Student: How does a nanobody grip a helical surface where hydrophobic side chains lie among charged ones? That is the problem posed by this DUF3263 domain-containing protein from Gordonia.

Target: MDASETRPPGEADAPGAHLSDDDRAIIDLSKRHYRTADAHAEAVRTELGLSVVDYFRELNRLVDDPEALAYSPIVVKRLRRNKLR

Starting nanobody: EVQLVESGGGLVQPGGSLRLSCAASGGTISNFIIGWFRQAPGKEREFVAAIDGSSGSTAYADSVKGRFTISADNSKNTAYLQMNSLKPEDTAVYYCAKINFFGVDDWGQGTLVTVSS

Predicted structure:
Amino acid sequence: MDASETRPPGEADAPGAHLSDDDRAIIDLSKRHYRTADAHAEAVRTELGLSVVDYFRELNRLVDDPEALAYSPIVVKRLRRNKLR
Amino acid sequence: EVQLVESGGGLVQPGGSLRLSCAASGGTISNFIIGWFRQAPGKEREFVAAIDGSSGSTAYADSVKGRFTISADNSKNTAYLQMNSLKPEDTAVYYCAKINFFGVDDWGQGTLVTVSS
């Protein structure tokens, strides 16, 4: 039942299991609703510890990562449509 | 609507340098994030570099780090991409873009860079 999910951390039968915790956090933060761009930027700085431009660089790297697509297909497909790349 | 016009592309030998310009109108570059992207023939458009016009913070793709420098001149409302130590792999159409958190607001038309011996 959960046997396929009990592999050591970093292994997966689950989609996106080979993403780092940092990569997952970036994708998860990008999914949230923000009332303003400033609120989004503040979340990036305070929760991820990244500059806004580093966040955009990481998002663009993740757009092409098959593990990121497996982890969050809706977000990655949205990013591809919105031409961060 | 911000309009972005790239220039400075051309043919250059490996190891050479070029400086690309991205002139903006309809908006002030110190208020937004400008990025450079590139698209090689038959490939997806990829991120190259970005600058936050308000803070001056920069970020670079790993493939260009140490060779390319993004900058902005607010008096000319223009962003620049200085490309040094060019390689054949850098051959692409280069686009500048106004970036927001939901994607790219505005794209330039592109300028072709060809690195060939």

Tutor: The structures and binding outcomes here are computed predictions, not measurements. The binder covers target Val52, Val53 and Phe56 with Ile33, Ala50, Ala59, Ile99 and Phe101 from its three CDR loops. Its framework meets target Arg57, Asn60, Leu84 and Arg85. Each mutant is compared with the best design so far, the parent sequence.

Student: Do Ile99→Ser and Val104→Arg in CDR3 improve, impair or maintain binding?

Tutor: They are predicted to impair it greatly. Binder Ile99 rests on target Phe56, and binder Val104 shares a backbone hydrogen bond with target Asn82. The mutant has no reliable pose, so lost hydrophobic cover is only a plausible cause.

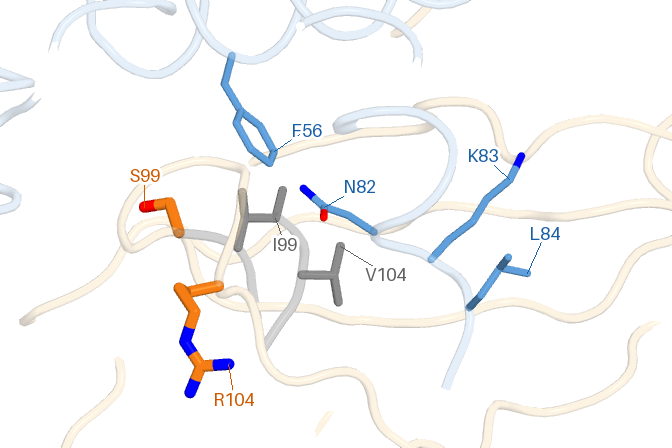
Ile99→Ser and Val104→Arg near target Phe56 and Asn82, with old side chains gray, new ones orange and target residues blue. Each close-up shows one of several predicted models, with close polar atoms joined by dashes; only those that persist from model to model count as bonds in the text.

Student: What's the effect of Ile33→Lys, Ala59→Val and Phe102→Ile?

Tutor: Strongly negative, in the prediction, with no settled placement. Binder Ile33 in CDR1 touches target Val52 and Phe56, where lysine might bury a charge, but the other mutations could also contribute.

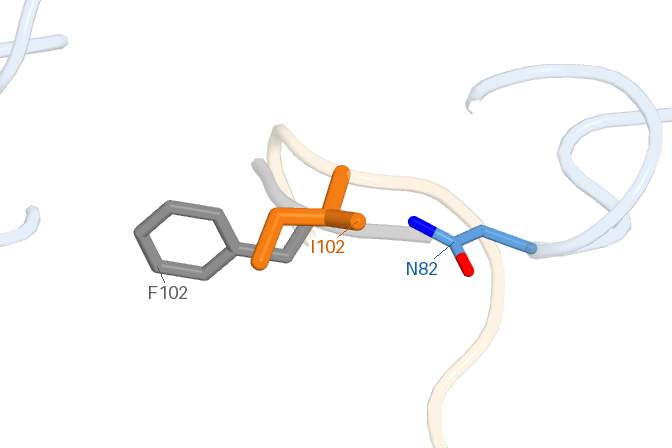
Phe102→Ile near target Asn82, overlaid on the parent's pose.

Student: Do Ser57→Leu and Ala59→Gln in CDR2 weaken binding?

Tutor: Yes, predicted binding falls sharply. Binder Ala59 fits against target Val53, Asp54 and Arg57. Glutamine may be too long there, though no dependable structure shows this.

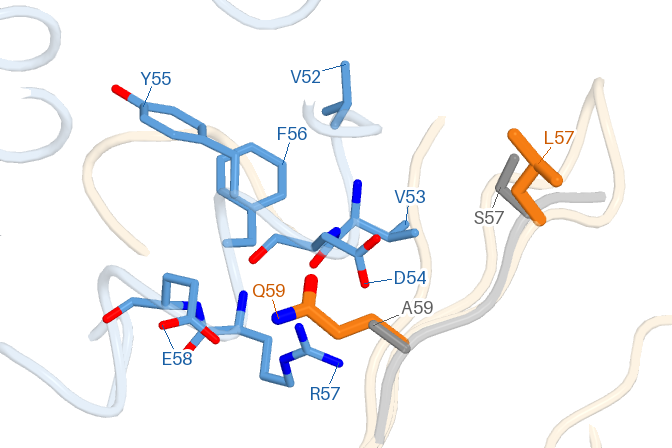
Ala59→Gln and Ser57→Leu near target Val53, Asp54 and Arg57, on the parent's pose.

Student: Classify Ala50→Ile with Phe101→Pro: enhancing, neutral or detrimental?

Tutor: Detrimental, as modelled. Isoleucine keeps alanine's contact with target Val53 and adds Phe56. However, binder Phe101 spans target Ala37, His40, Ala41, Val52, Tyr55 and Phe56, while proline retains only His40 and Ala41. Binder Ile33 also loses target Phe56. The losses apparently outweigh the gain.

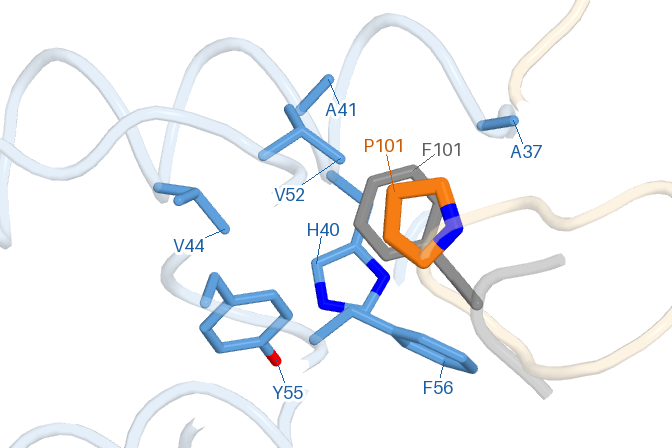
Phe101→Pro beside target His40, Ala41, Val52 and Tyr55.

Student: How do you rate Ser57→Asp with Ala59→Val?

Tutor: Harmful, by prediction. Aspartate, like serine, only grazes the target. Valine keeps target Val53 and Arg57 but loses Asp54. Binder Phe47 loses target Arg57 and Asn60, and binder Ala50 loses target Val53, suggesting that this whole face shifts.

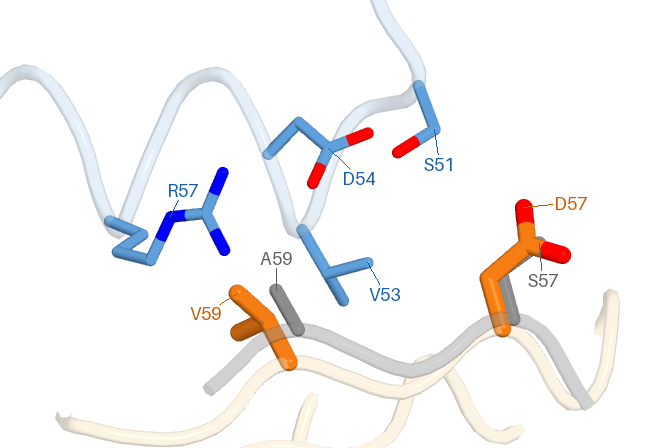
Ala59→Val and Ser57→Asp beside target Ser51, Val53, Asp54 and Arg57.

Student: Would Ser57→Leu, Ala59→Pro and Phe102→Ala make a stronger or weaker candidate?

Tutor: Much weaker, the prediction suggests, and its position is uncertain. Proline might distort the binder strand facing target Asp54 and Arg57, but its effect isn't isolated.

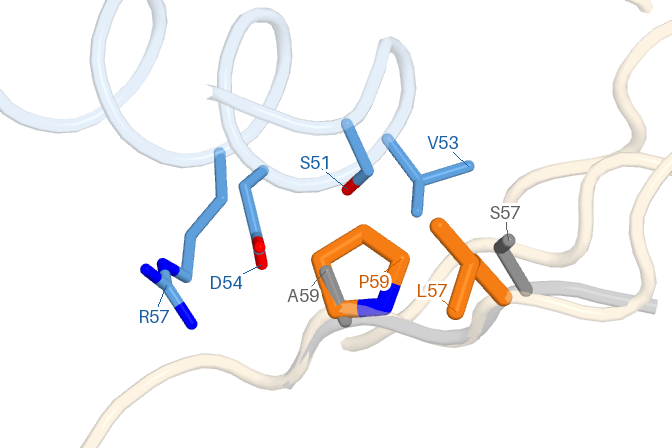
Ala59→Pro and Ser57→Leu near target Val53, Asp54 and Arg57, on the parent's pose.

Student: Estimate what Ala59→Leu and Phe101→Tyr do to binding.

Tutor: They are expected to impair it severely, and no convincing complex emerges. Leucine may crowd target Val53 and Arg57, while tyrosine brings a hydroxyl into phenylalanine's largely nonpolar surroundings.

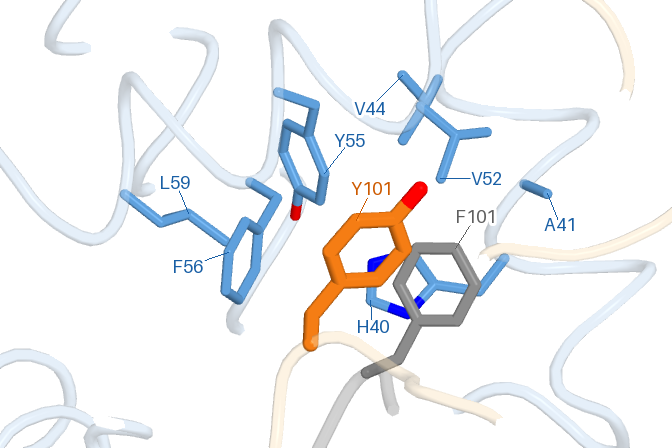
Phe101→Tyr among target His40, Val52, Tyr55 and Phe56.

Student: What effect do Ile33→Leu and Phe101→Asp have?

Tutor: A very negative predicted one. Both original side chains cover target Val52 and Phe56. Without a trustworthy pose, I can only infer that charged aspartate replaces an aromatic ring poorly.

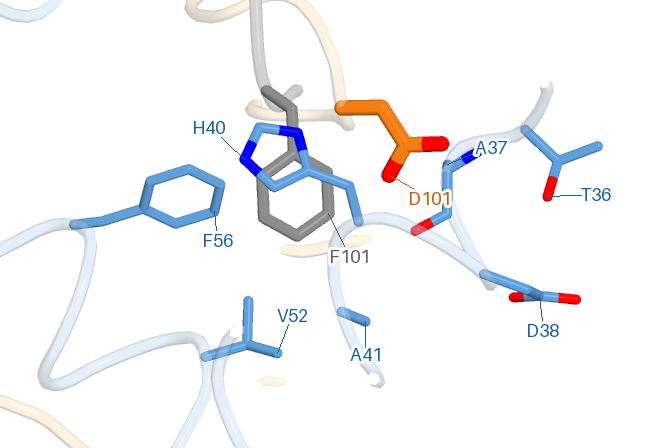
Phe101→Asp near target His40, Val52 and Phe56, on the parent's pose.

Student: Does Ala59→Met with Phe101→Tyr weaken binding?

Tutor: Yes, drastically in the prediction, leaving the placement unresolved. Tyrosine again accompanies a larger residue facing target Val53, Asp54 and Arg57, so hydroxyl and bulk remain inseparable as explanations.

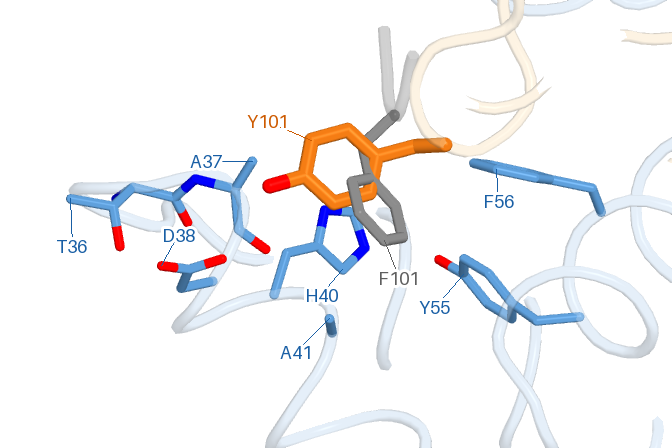
Phe101→Tyr near target Ala37, His40 and Tyr55, on the parent's pose.

Student: How would you classify Ser57→Met with Asn100→Trp?

Tutor: Highly detrimental to computed affinity, with no credible pose. Binder Ser57 only brushes target Val53, as binder Asn100 does target Phe56 and Leu84. Such faint contacts don't explain the drop.

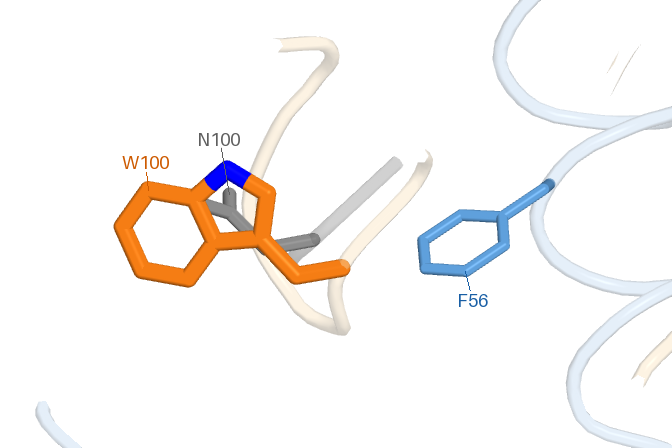
Asn100→Trp near target Phe56, on the parent's pose.

Student: Rate Ala50→Ile with Ile51→Val.

Tutor: Very harmful, as predicted, and the new contacts are uncertain. Binder Ala50 sits against target Val53, which binder Ile51 hardly reaches. Both mutants carrying Ile50 fare badly, hinting at limited room, although neither changes it alone.

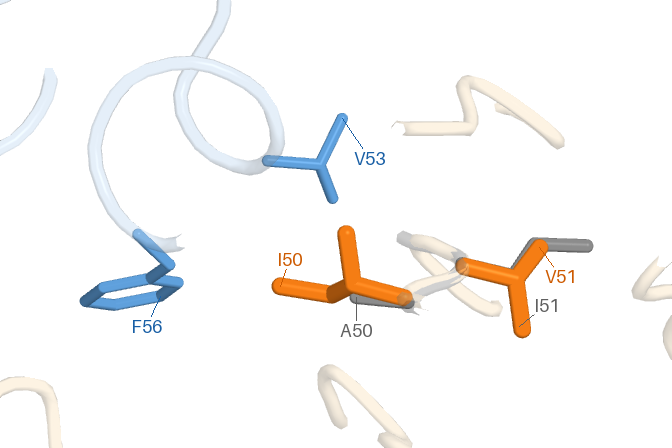
Ala50→Ile and Ile51→Val near target Val53 and Phe56, on the parent's pose.

Student: Is a mutant with Ala59→His and Phe102→Tyr stronger or weaker?

Tutor: Far weaker, by prediction, with no clear binding arrangement. Binder Phe102 hydrogen-bonds to target Asn82 through its backbone, which tyrosine could also do. Crowding by histidine near target Val53 is one possible cause.

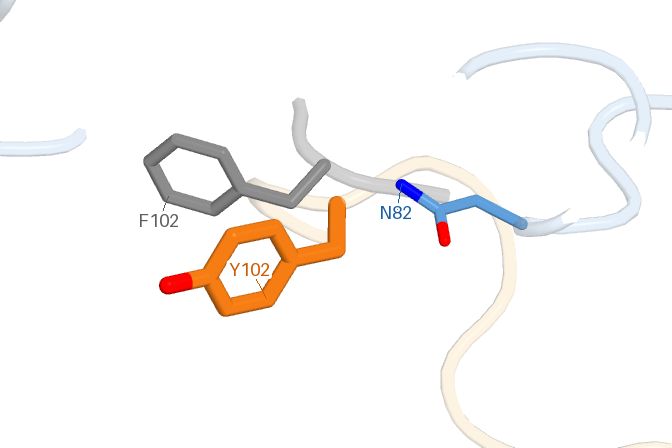
Phe102→Tyr near target Asn82, on the parent's pose.

Student: Do Thr58→Ile and Phe102→Gly improve, impair or maintain binding?

Tutor: They improve predicted binding, and this mutant becomes the parent sequence. Binder position 58 skims target Val53 and Asp54 either way, while Gly102 gives up the hydrogen bond to target Asn82. The contacts don't explain the gain; perhaps glycine lets CDR3 bend more comfortably.

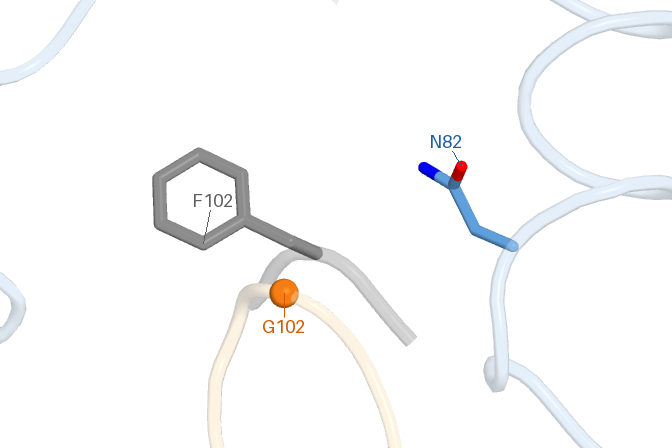
Phe102→Gly beside target Asn82.

Student: What's the effect of Ile99→Gly with Phe101→Pro?

Tutor: Positive, as modelled, so both join the parent sequence. Glycine largely releases target Phe56, while proline loses target Ala37 but holds His40, Ala41, Val52 and Tyr55. Binder Ala50 moves from target Val53 to Phe56. In the binder's framework, Phe37 gains target Asn60, and Arg45 hydrogen-bonds to the backbone of target Lys83.

Proline thus keeps contacts that it loses in the earlier mutant with Ile50. Nearby glycines may help the loop accommodate its rigid ring, though the absence of Ile50 could also matter.

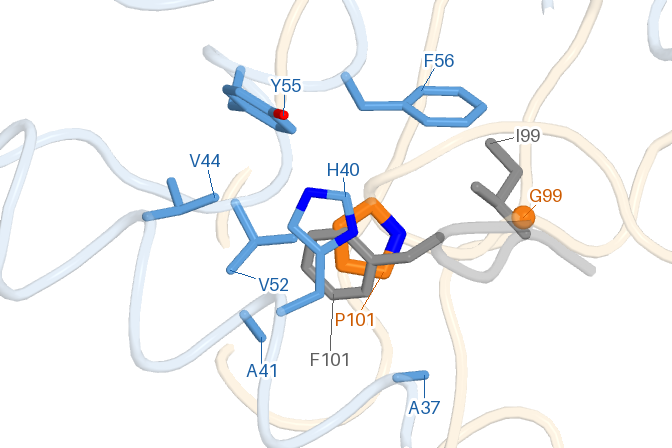
Phe101→Pro and Ile99→Gly beside target His40, Ala41, Tyr55 and Phe56.

Student: Do Ala50→Val, Gly102→Lys and Gly103→Glu weaken binding?

Tutor: Yes, the predicted loss is large, so the parent sequence stays. Binder Ala50 touches target Phe56, and the glycines lie near target His40, Phe56, Leu59 and Leu79. Added bulk and charge may suit this mostly nonpolar area badly, but no firm pose confirms it.

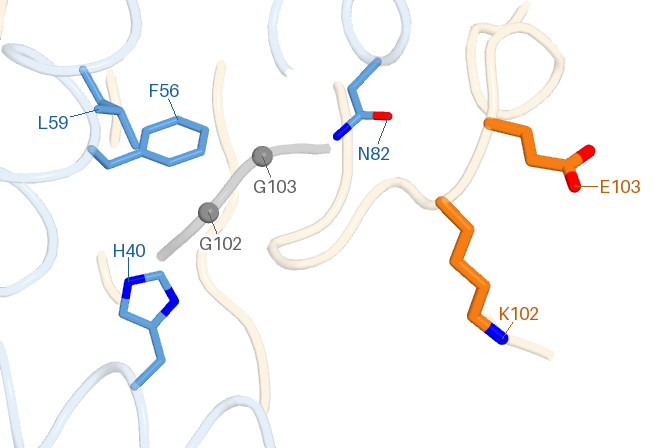
Gly102→Lys and Gly103→Glu near target His40, Phe56 and Leu59, on the parent's pose.

Student: Classify Ile33→Tyr with Asp52→Arg.

Tutor: Severely detrimental to predicted affinity, with the placement in doubt. Binder Ile33 covers target Val52 and Phe56, while binder Asp52 scarcely meets target Val52 and Val53. A hydroxyl or a long cationic side chain might fit poorly there.

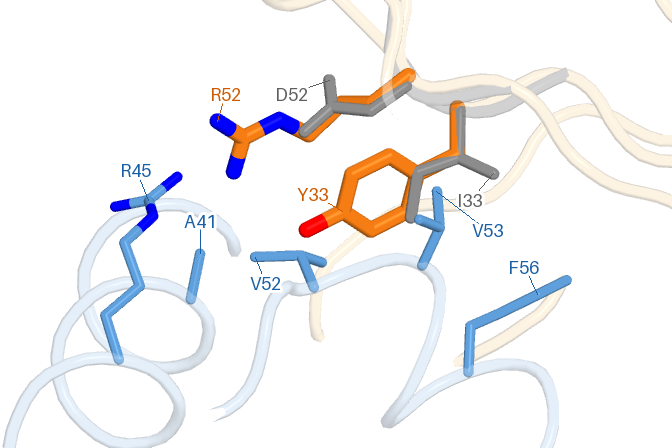
Ile33→Tyr and Asp52→Arg near target Arg45, Val52 and Val53, on the parent's pose.

Student: How do you rate Ile33→Phe, Ile58→Thr and Gly99→Ile?

Tutor: Beneficial, by prediction, and all are kept. Binder Phe33 holds target Val52 and trades Phe56 for Val53, while restored Ile99 covers target Phe56 again. Restored Thr58 remains peripheral. Binder Ala50 returns from target Phe56 to Val53, and binder Asn100 gains target Ala37, although the recently added framework contacts with target Asn60 and Lys83 disappear. Fuller hydrophobic cover may explain the gain, but no single mutation can be credited.

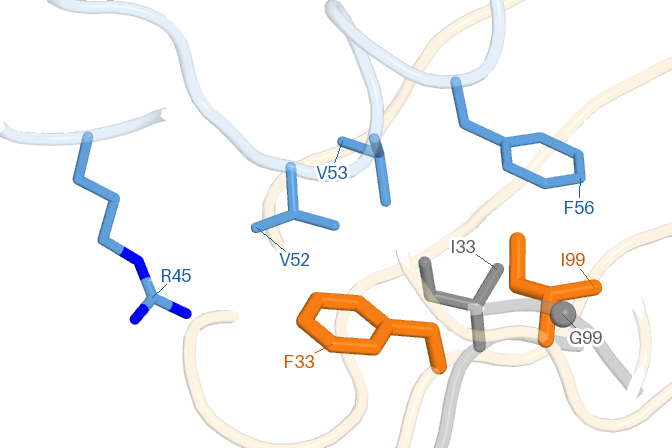
Ile33→Phe and Gly99→Ile beside target Val52, Val53 and Phe56.

Student: Which design is best overall?

Tutor: This one, which is predicted to bind far better than the start, with a confidently modelled interface. Its net mutations are Ile33→Phe, Phe101→Pro and Phe102→Gly.

Final sequence: EVQLVESGGGLVQPGGSLRLSCAASGGTISNFFIGWFRQAPGKEREFVAAIDGSSGSTAYADSVKGRFTISADNSKNTAYLQMNSLKPEDTAVYYCAKINPGGVDDWGQGTLVTVSS

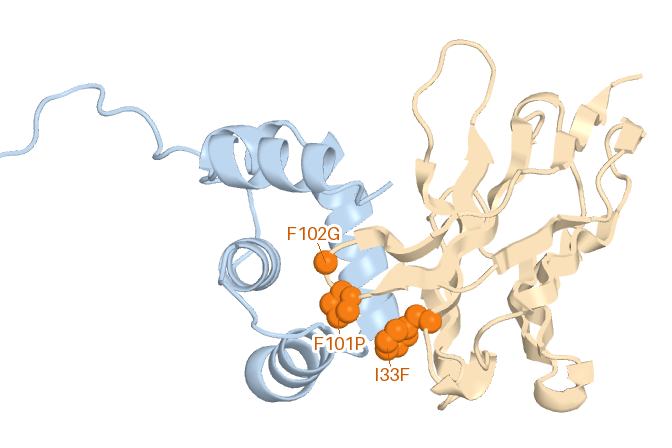
The final complex, with the target pale blue, the binder pale orange and side chains differing from the start as orange spheres.

Student: What does this target want from a binder?

Tutor: The predictions favor nonpolar cover at the center: binder Phe33 on target Val52 and Val53, and binder Ile99, Phe37 and Phe47 around target Phe56. In CDR3, they favor Pro101 against target His40, Ala41, Val52 and Tyr55, followed by flexible Gly102. At the target's tail, binder Val104 makes a backbone hydrogen bond with target Lys83, and binder Trp107 lies against target Arg85.

They also favor small alanines at binder positions 50 and 59, beside target Val53. Every mutant enlarging either fares worse, as do those adding charge around the hydrophobic patch. These mutations always come in combinations, so the cautions are inferences, and Pro101 shows that a residue's fit can depend on the rest of the binder.